Substitutions in a minibinder against a hemerythrin-like metal-binding protein

The target was a hemerythrin-like metal-binding protein from Desulfovibrionaceae.

Target sequence: MSAKQNPAGFTPELTLGVRELDEQHETLFRMLDRIDTVSPDMYRQLDDDETDAMLDIMNDLKDAALQHFGYEENLMDETDYPGLDDQQDAHERFIDDLIRLEAELMNGTSVPPVKLHAFLADWFADHVRELDRPFAEFRNKSAI

Starting binder: SVLRRARIRLPETVQGMLDEANRQLRAAKRRGDAAQVAAVRQSVRDVVAVYNRKYGYLRELDQ

Predicted starting complex, target first:
């Protein structure tokens, strides 16, 4: 099979030019790639072992996201970025969604990997474009 | 806001409860302890229900 799936959706245009944020974003997108490794078929229901592996990935993602969000929000606070409240709202909603998703997996509710991957990849890509990029631009103007 | 920061810290608290529940769930599955699996799953549902009642309902993922 020569078809290559690139489910993470990370691309060069998501690069902000802020090294620490770019490295943290790359790490988060790499964690999403692990979703592809849980099952050979992204469209079928997970068995018990696959669900446990998915929960490990989700837990690692949650921890990394919380660390990243904390770093990012502190940087925004230190620079008096006017968009900090909007950023915190988006981060809070994402964590709330992850909590619900994790509980669904623990309860044995099937979540096809393709649906989970698309949700997370779309969220991160949209978040970087719509909320993180304006901060990177603000930071560049304030540094001068 | 104070309310917004409180909500951020409360997800971290629920996160810890779910992490512990996951550890218990995996151990019970390994032992074949179906009664304990059911008990842990019920506690997960209870934790999420309290969380949703106090802090609003998470946005649904079905689109």
């Amino acid at each position: 099979m020569s078809a290559k799936q690139n489910p993470a959706g990370f691309t060069p245009e998501l690069t902000l030019g802020v090294r620490e944020l770019d490295e943290q974003h790359e790490t988060l997108f790499r964690m999403l790639d692990r979703i592809d490794t849980v099952s050979p078929d992204m469209y079928r229901q997970l068995d018990d072992d696959e669900t446990d592996a998915m929960l490990d990935i989700m837990n690692d993602l949650k921890d990394a996201a919380l660390q990243h969000f904390g770093y990012e929000e502190n940087l925004m606070d230190e620079t008096d970025y006017p968009g900090l409240d909007d950023q915190q709202d988006a981060h809070e909603r994402f964590i709330d969604d992850l909590i619900r998703l994790e509980a669904e997996l623990m309860n044995g509710t099937s979540v096809p990997p393709v649906k989970l991957h698309a949700f997370l990849a779309d969220w991160f890509a949209d978040h970087v474009r719509e909320l993180d990029r304006p901060f990177a631009e603000f930071r560049n103007k304030s540094a001068i | 806001s104070v309310l917004r920061r409180a909500r951020i810290r409360l997800p971290e608290t629920v996160q810890g409860m779910l992490d512990e529940a996951n550890r218990q769930l995996r151990a019970a599955k390994r032992r074949g302890d179906a009664a304990q699996v059911a008990a842990v799953r019920q506690s997960v549902r209870d934790v999420v229900a309290v969380y949703n009642r106090k802090y609003g309902y998470l946005r649904e993922l079905d689109q």

All structures and outcomes described here were predicted by computation, and none was measured in an experiment.

Variant 1. The starting binder was the first parent, meaning the best design so far, and it received G56N and Y57P in helix 2. G56 had no lasting target contact, and Y57 only grazed target R100. The pair was predicted to be tolerated, and the parent was kept. Neither new residue engaged the target. Binder K29 gained a salt bridge to target D48, perhaps offsetting the packing lost by binder L18, L58 and L61.

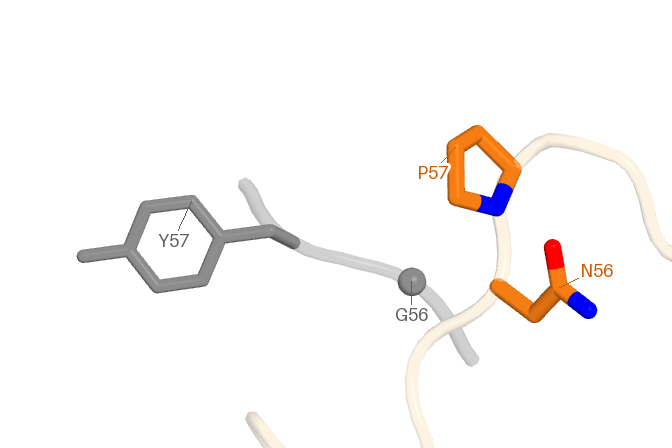
G56N and Y57P, with the old binder laid onto the new pose, old side chains gray and new ones orange; target residues, blue in the close-ups, are too distant to appear here. These views use one predicted model apiece and draw its polar contacts as dashes; the text follows the consensus of the predictions, so the two can differ.

Variant 2. R7N replaced a helix 1 arginine that lay against target E92 and formed a salt bridge with it, while D62T changed a helix 2 residue that brushed target K115. Predicted binding was about the same, so neither was adopted. N7 hardly reached E92, and T62 had no steady partner. That salt bridge was apparently dispensable in this background.

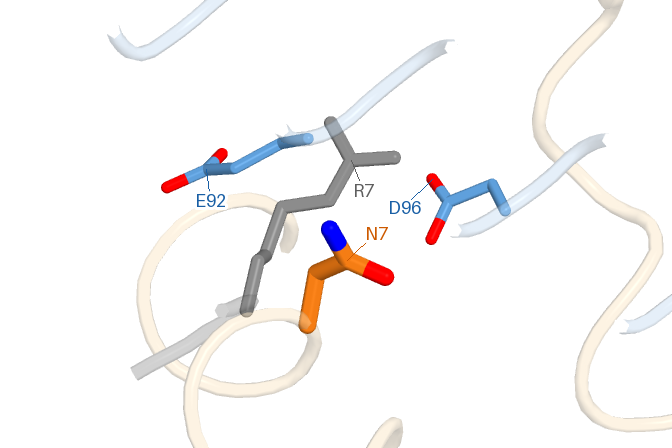
R7N beside target E92 and D96.

Variant 3. R41T and L58D both fell in helix 2. R41 had hydrogen-bonded to the backbone of target M106 and rested against N107, and L58 had touched target R100. The substitutions were predicted to be severely damaging, and no reliable pose emerged. Threonine may have been too short to reach the M106 backbone, or the aspartate may have been repelled by this acidic surface, but the two effects could not be separated.

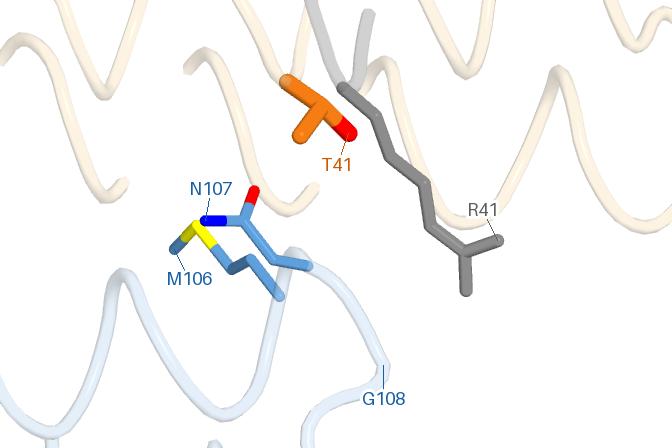
R41T with target M106, N107 and G108.

Variant 4. V14L enlarged a helix 1 side chain that made only glancing contact with target I99. The modelled interface was neither better nor worse, and V14 stayed. Leucine still only skimmed I99, so the extra carbon seemingly buried little. In a shifted pose, binder I8 met target E92 while binder L58 left target R100.

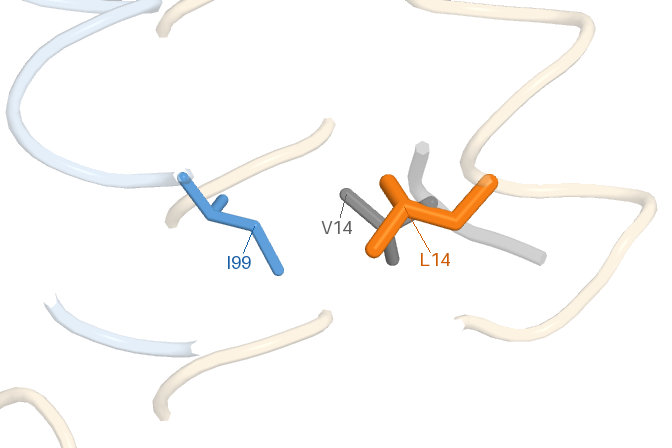
V14L next to target I99.

Variant 5. R26D in helix 1 was combined with L58Y in helix 2. R26 had formed salt bridges with target D52 and D56, and L58 had leaned on target R100. This variant was predicted to bind far worse. It could not be placed with confidence, leaving its contacts unknown. Putting a carboxylate opposite two aspartates was a plausible cause, although the bulky tyrosine could also have contributed.

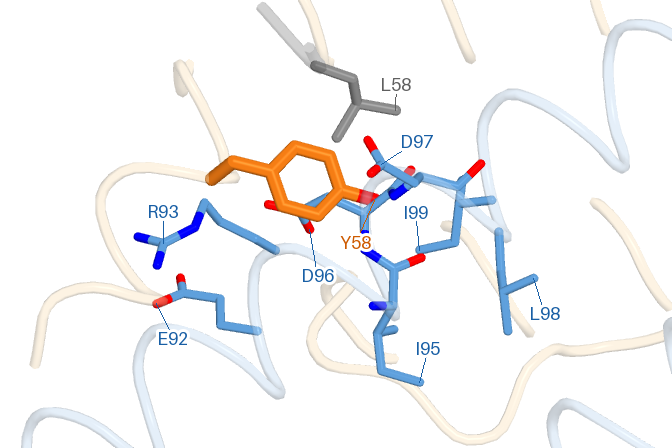
L58Y laid onto the parent's pose, near target residues including E92, R93, D96 and I99.

Variant 6. V48M and N52Y changed neighbouring turns of helix 2, where V48 had scarcely reached target A103 and N52 had grazed target R100. The modelled interface improved greatly, and this became the parent. M48 lay across target I99, R100 and A103. Y52 hydrogen-bonded to target D96 and packed against D96, I99 and R100. Binder Y55 and G56 also gained contacts with target E104, and Y55 bonded to target N107. The larger side chains probably filled space that the shorter ones had left open.

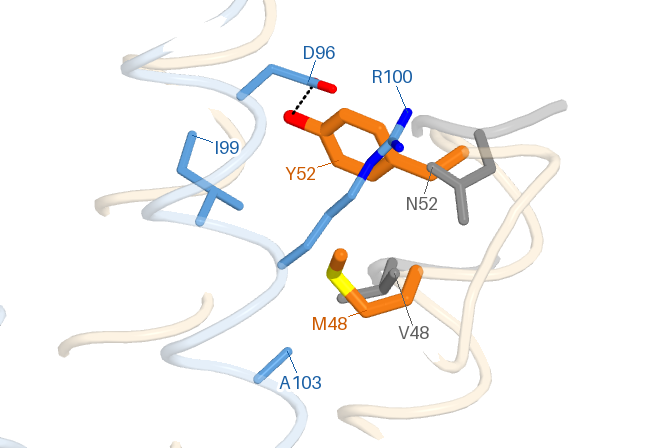
V48M and N52Y among target D96, I99, R100 and A103.

Variant 7. Y52N restored the asparagine while keeping M48, removing the ring that had contacted target D96, I99 and R100. Predicted binding was weaker. N52 hydrogen-bonded to R100, but the pose moved and the recently gained contacts of binder Y55 and G56 disappeared. The tyrosine had therefore contributed in its own right, presumably by covering more of the target helix.

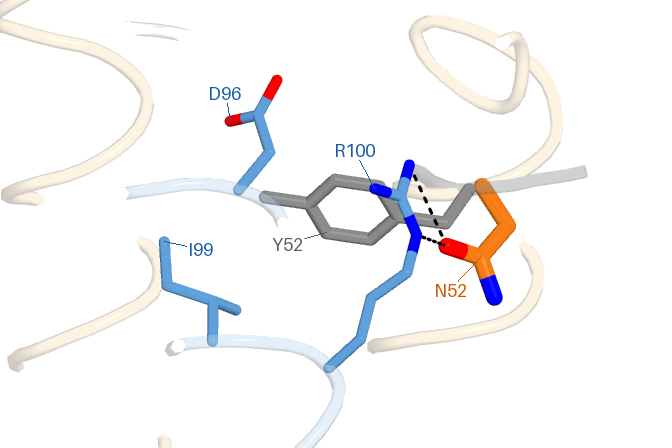
Y52N facing target D96, I99 and R100.

Variant 8. R26Q came with L61Y, near the end of helix 2. R26 had paired with target D52 and D56 and bonded to the D52 backbone, while L61 had rested on target F119. Together they were predicted to destabilize the complex severely, and no dependable pose was found. Neutral glutamine cannot form salt bridges, which may have mattered, though a cost from the tyrosine could not be excluded.

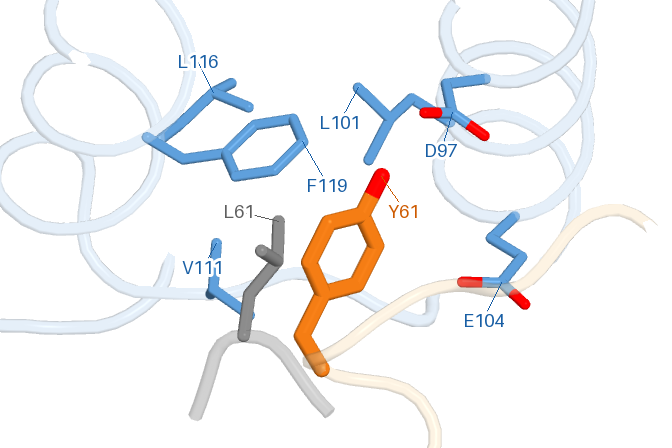
L61Y laid onto the parent's pose, with target residues including L101, E104, L116 and F119.

Variant 9. R26K and R41I replaced two arginines, the first engaged with target D52 and D56 and the second with target M106 and N107. Much weaker binding was predicted, with no trustworthy pose to inspect. Lysine kept the charge but lacked arginine's broad hydrogen-bonding group, and an isoleucine side chain could not bond to the M106 backbone. Either loss might have been responsible.

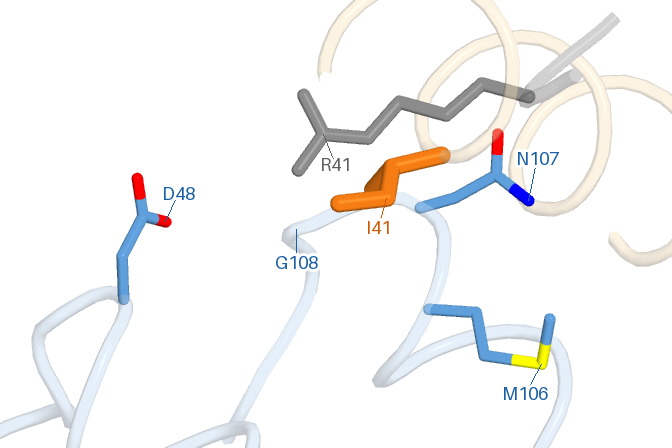
R41I laid onto the parent's pose, beside target D48, M106, N107 and G108.

Variant 10. R26H again altered the partner of target D52 and D56, and G56H replaced a glycine whose backbone had bonded to target E104. The modelled interface deteriorated sharply. H26 still touched D52 but made neither salt bridge, and H56 had no stable contact. As the pose shifted, binder Y52 lost its packing against target D96 and I99. The damage may thus have been spread over both helices.

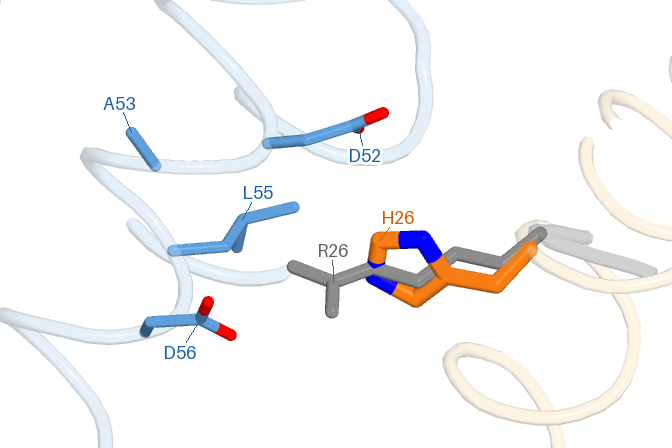
R26H with target D52, A53, L55 and D56.

Variant 11. R41Q changed the arginine at target M106 and N107, and L61K changed the leucine at target F119. The combination was predicted to be tolerated, without displacing the parent. The pose moved and K61 found no partner, but Q41 kept both the hydrogen bond to the M106 backbone and the contact with N107. This suggested that binder position 41 needed a long hydrogen-bond donor more than a charge, consistent with the threonine and isoleucine variants.

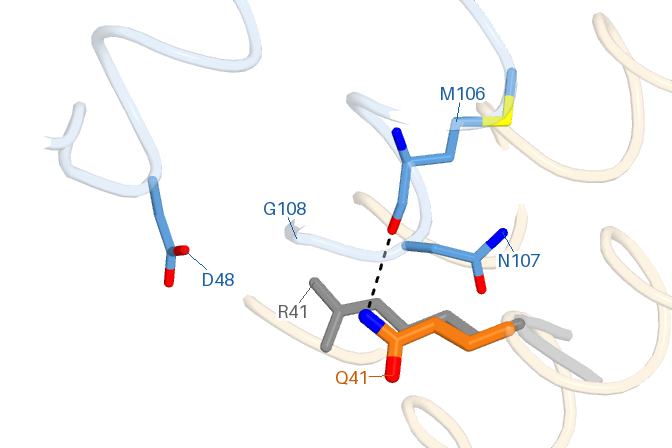
R41Q near target D48, M106, N107 and G108.

Variant 12. I8R and R26S both lay in helix 1. I8 had brushed target E92, and R26 had held target D52 and D56. Predicted binding was essentially unchanged, and the parent stayed. S26 hardly reached D52, but in a shifted pose R8 formed a salt bridge with target E73, and binder R4 formed one with E92. These may have compensated for the missing pairs. R26 was evidently not indispensable, although every other variant lacking it had fared badly.

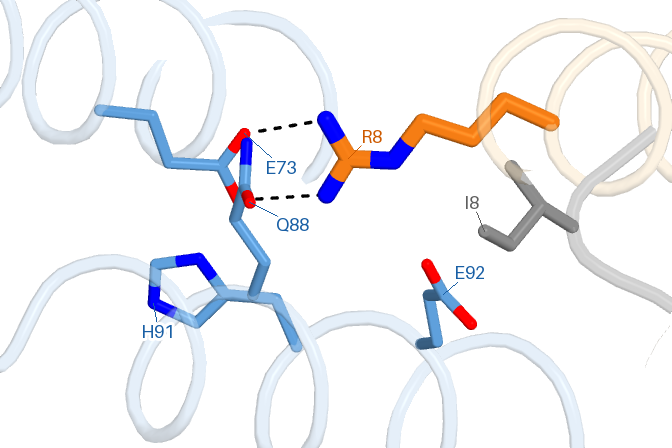
I8R among target E73, Q88, H91 and E92.

Variant 13. L18V shortened a helix 1 leucine that sat against target M106. This single substitution was predicted to be highly damaging. V18 still contacted M106, and the only contact lost was between binder Y52 and target I99, so the contacts did not explain the size of the effect. Valine's shorter reach and lower helix propensity were possible reasons.

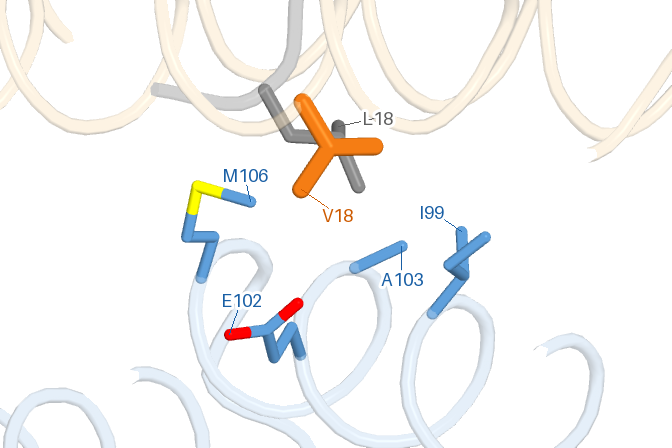
L18V beside target I99, E102, A103 and M106.

Variant 14. Y52F removed the hydroxyl from the tyrosine that had bonded to target D96 and lain against D96, I99 and R100. The variant was predicted to bind worse. F52 retained only R100, and other contacts went too, including binder Q15 with target K62 and binder Y55 with target E104. The hydroxyl had probably helped hold the ring in place on this partly charged patch.

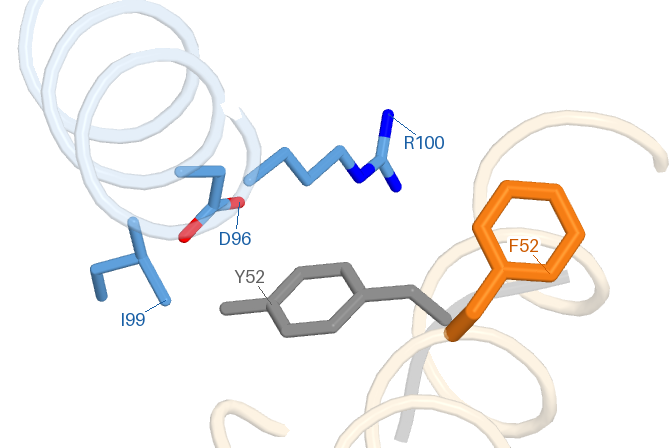
Y52F with target D96, I99 and R100.

Variant 15. A21L enlarged a helix 1 alanine that just reached target M106, and Y52E replaced the tyrosine on target D96, I99 and R100. The pair was predicted to be advantageous and was carried forward in the new parent. E52 lay against R100 and formed a salt bridge with it, whereas L21 still only grazed M106. The pose shifted, and binder R4 gained salt bridges to target E73 and E92. Charge pairing, which neither asparagine nor phenylalanine had offered, was a reasonable explanation, but neither substitution was tested alone.

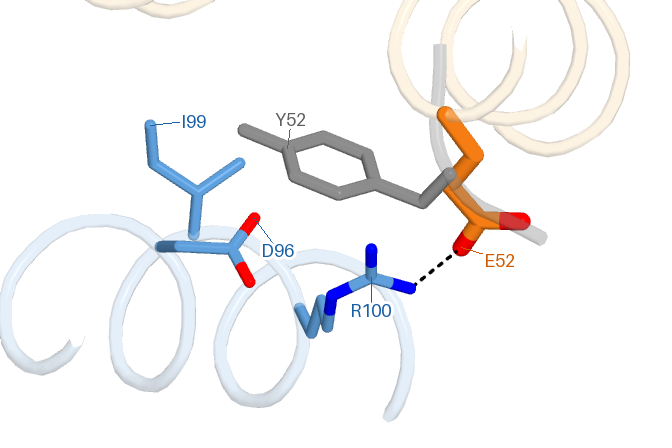
Y52E opposite target D96, I99 and R100.

Variant 16. L18N and N22M sat one turn apart in helix 1. L18 had contacted target E102 and M106, and N22 had also touched M106. The modelled interface deteriorated. M22 reached target L55 as well as M106, but N18 made only faint contact with target I99 and M106, and binder R4 lost its bridges to target E73 and E92. Losing the leucine's nonpolar surface may have outweighed anything the methionine added.

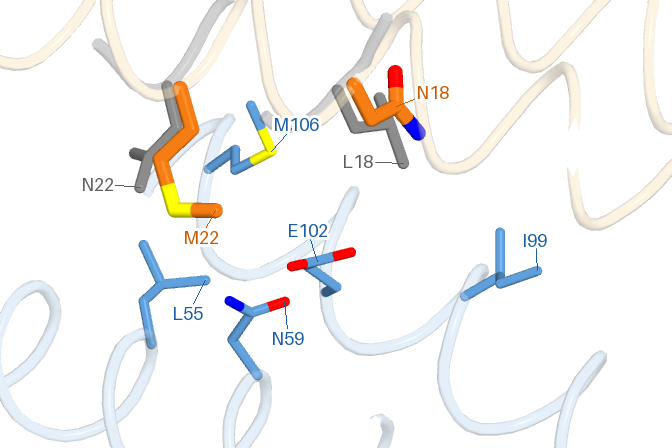
L18N and N22M with target L55, N59, I99, E102 and M106.

Variant 17. L18S changed only the leucine lying against target E102 and M106. It was predicted to destabilize the complex. Serine scarcely reached M106, the pose moved, and binder R4 lost contacts with target E73 and Q88. Taken with the valine and asparagine variants, this suggested that binder position 18 needed both length and hydrophobicity.

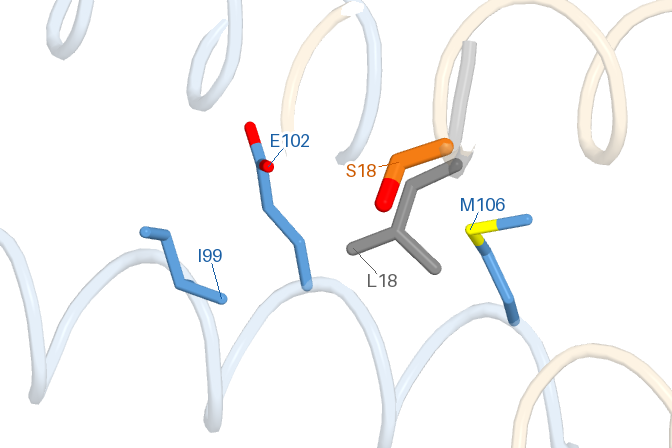
L18S near target I99, E102 and M106.

Variant 18. P11Q replaced a helix 1 proline that had rested on target I99. Predicted binding was much stronger, and the substitution was kept. Q11 preserved the I99 contact, added target I95 and hydrogen-bonded to the backbone of target E92. Binder Y55 also gained a hydrogen bond to E92, although binder R4 lost its bridge to target E73. Glutamine probably helped through its reach and polar tip, and removing proline may also have allowed a more regular helix.

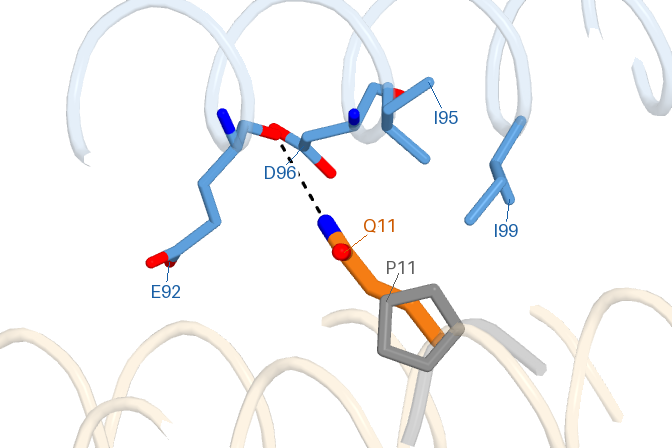
P11Q beside target E92, I95, D96 and I99.

The best design overall was variant 18, which carried P11Q, A21L, V48M and N52E relative to the start. It was predicted to bind far better than the starting binder, and its interface was modelled with confidence.

Final binder: SVLRRARIRLQETVQGMLDELNRQLRAAKRRGDAAQVAAVRQSVRDVMAVYERKYGYLRELDQ

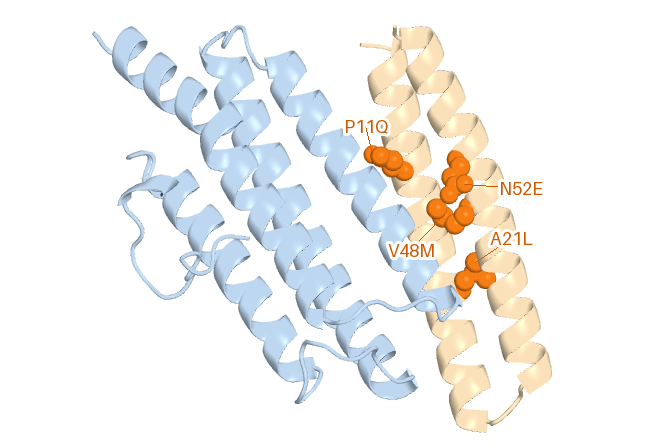
The whole final complex, with the target pale blue, the binder pale orange and the side chains that differ from the start as orange spheres.

The predictions favored a binder that covered the target's nonpolar strip of I95, I99, A103 and M106. Leucine at binder position 18 had the clearest support, with L25, V44 and M48 supplying further hydrophobic contact. Glutamine suited position 11 much better than proline. Position 52 did best with a side chain that combined packing with a polar interaction, either tyrosine bonding to target D96 or, alongside A21L, glutamate pairing with target R100.

Around that strip, the predictions favored positive charges facing the target's acidic residues: binder R26 and K29 at the target's D52 and D56 patch, and binder R4, R7 and R59 along target D85, D89 and E92, though R7 was replaceable in the starting design. Binder position 41 appeared to need a long hydrogen-bond donor, arginine or glutamine, for the target M106 backbone. They disfavored shorter or polar residues at binder position 18, and asparagine or phenylalanine at 52. On the less certain evidence of paired substitutions, they also argued against threonine or isoleucine at 41, and against giving up R26 without new salt bridges elsewhere.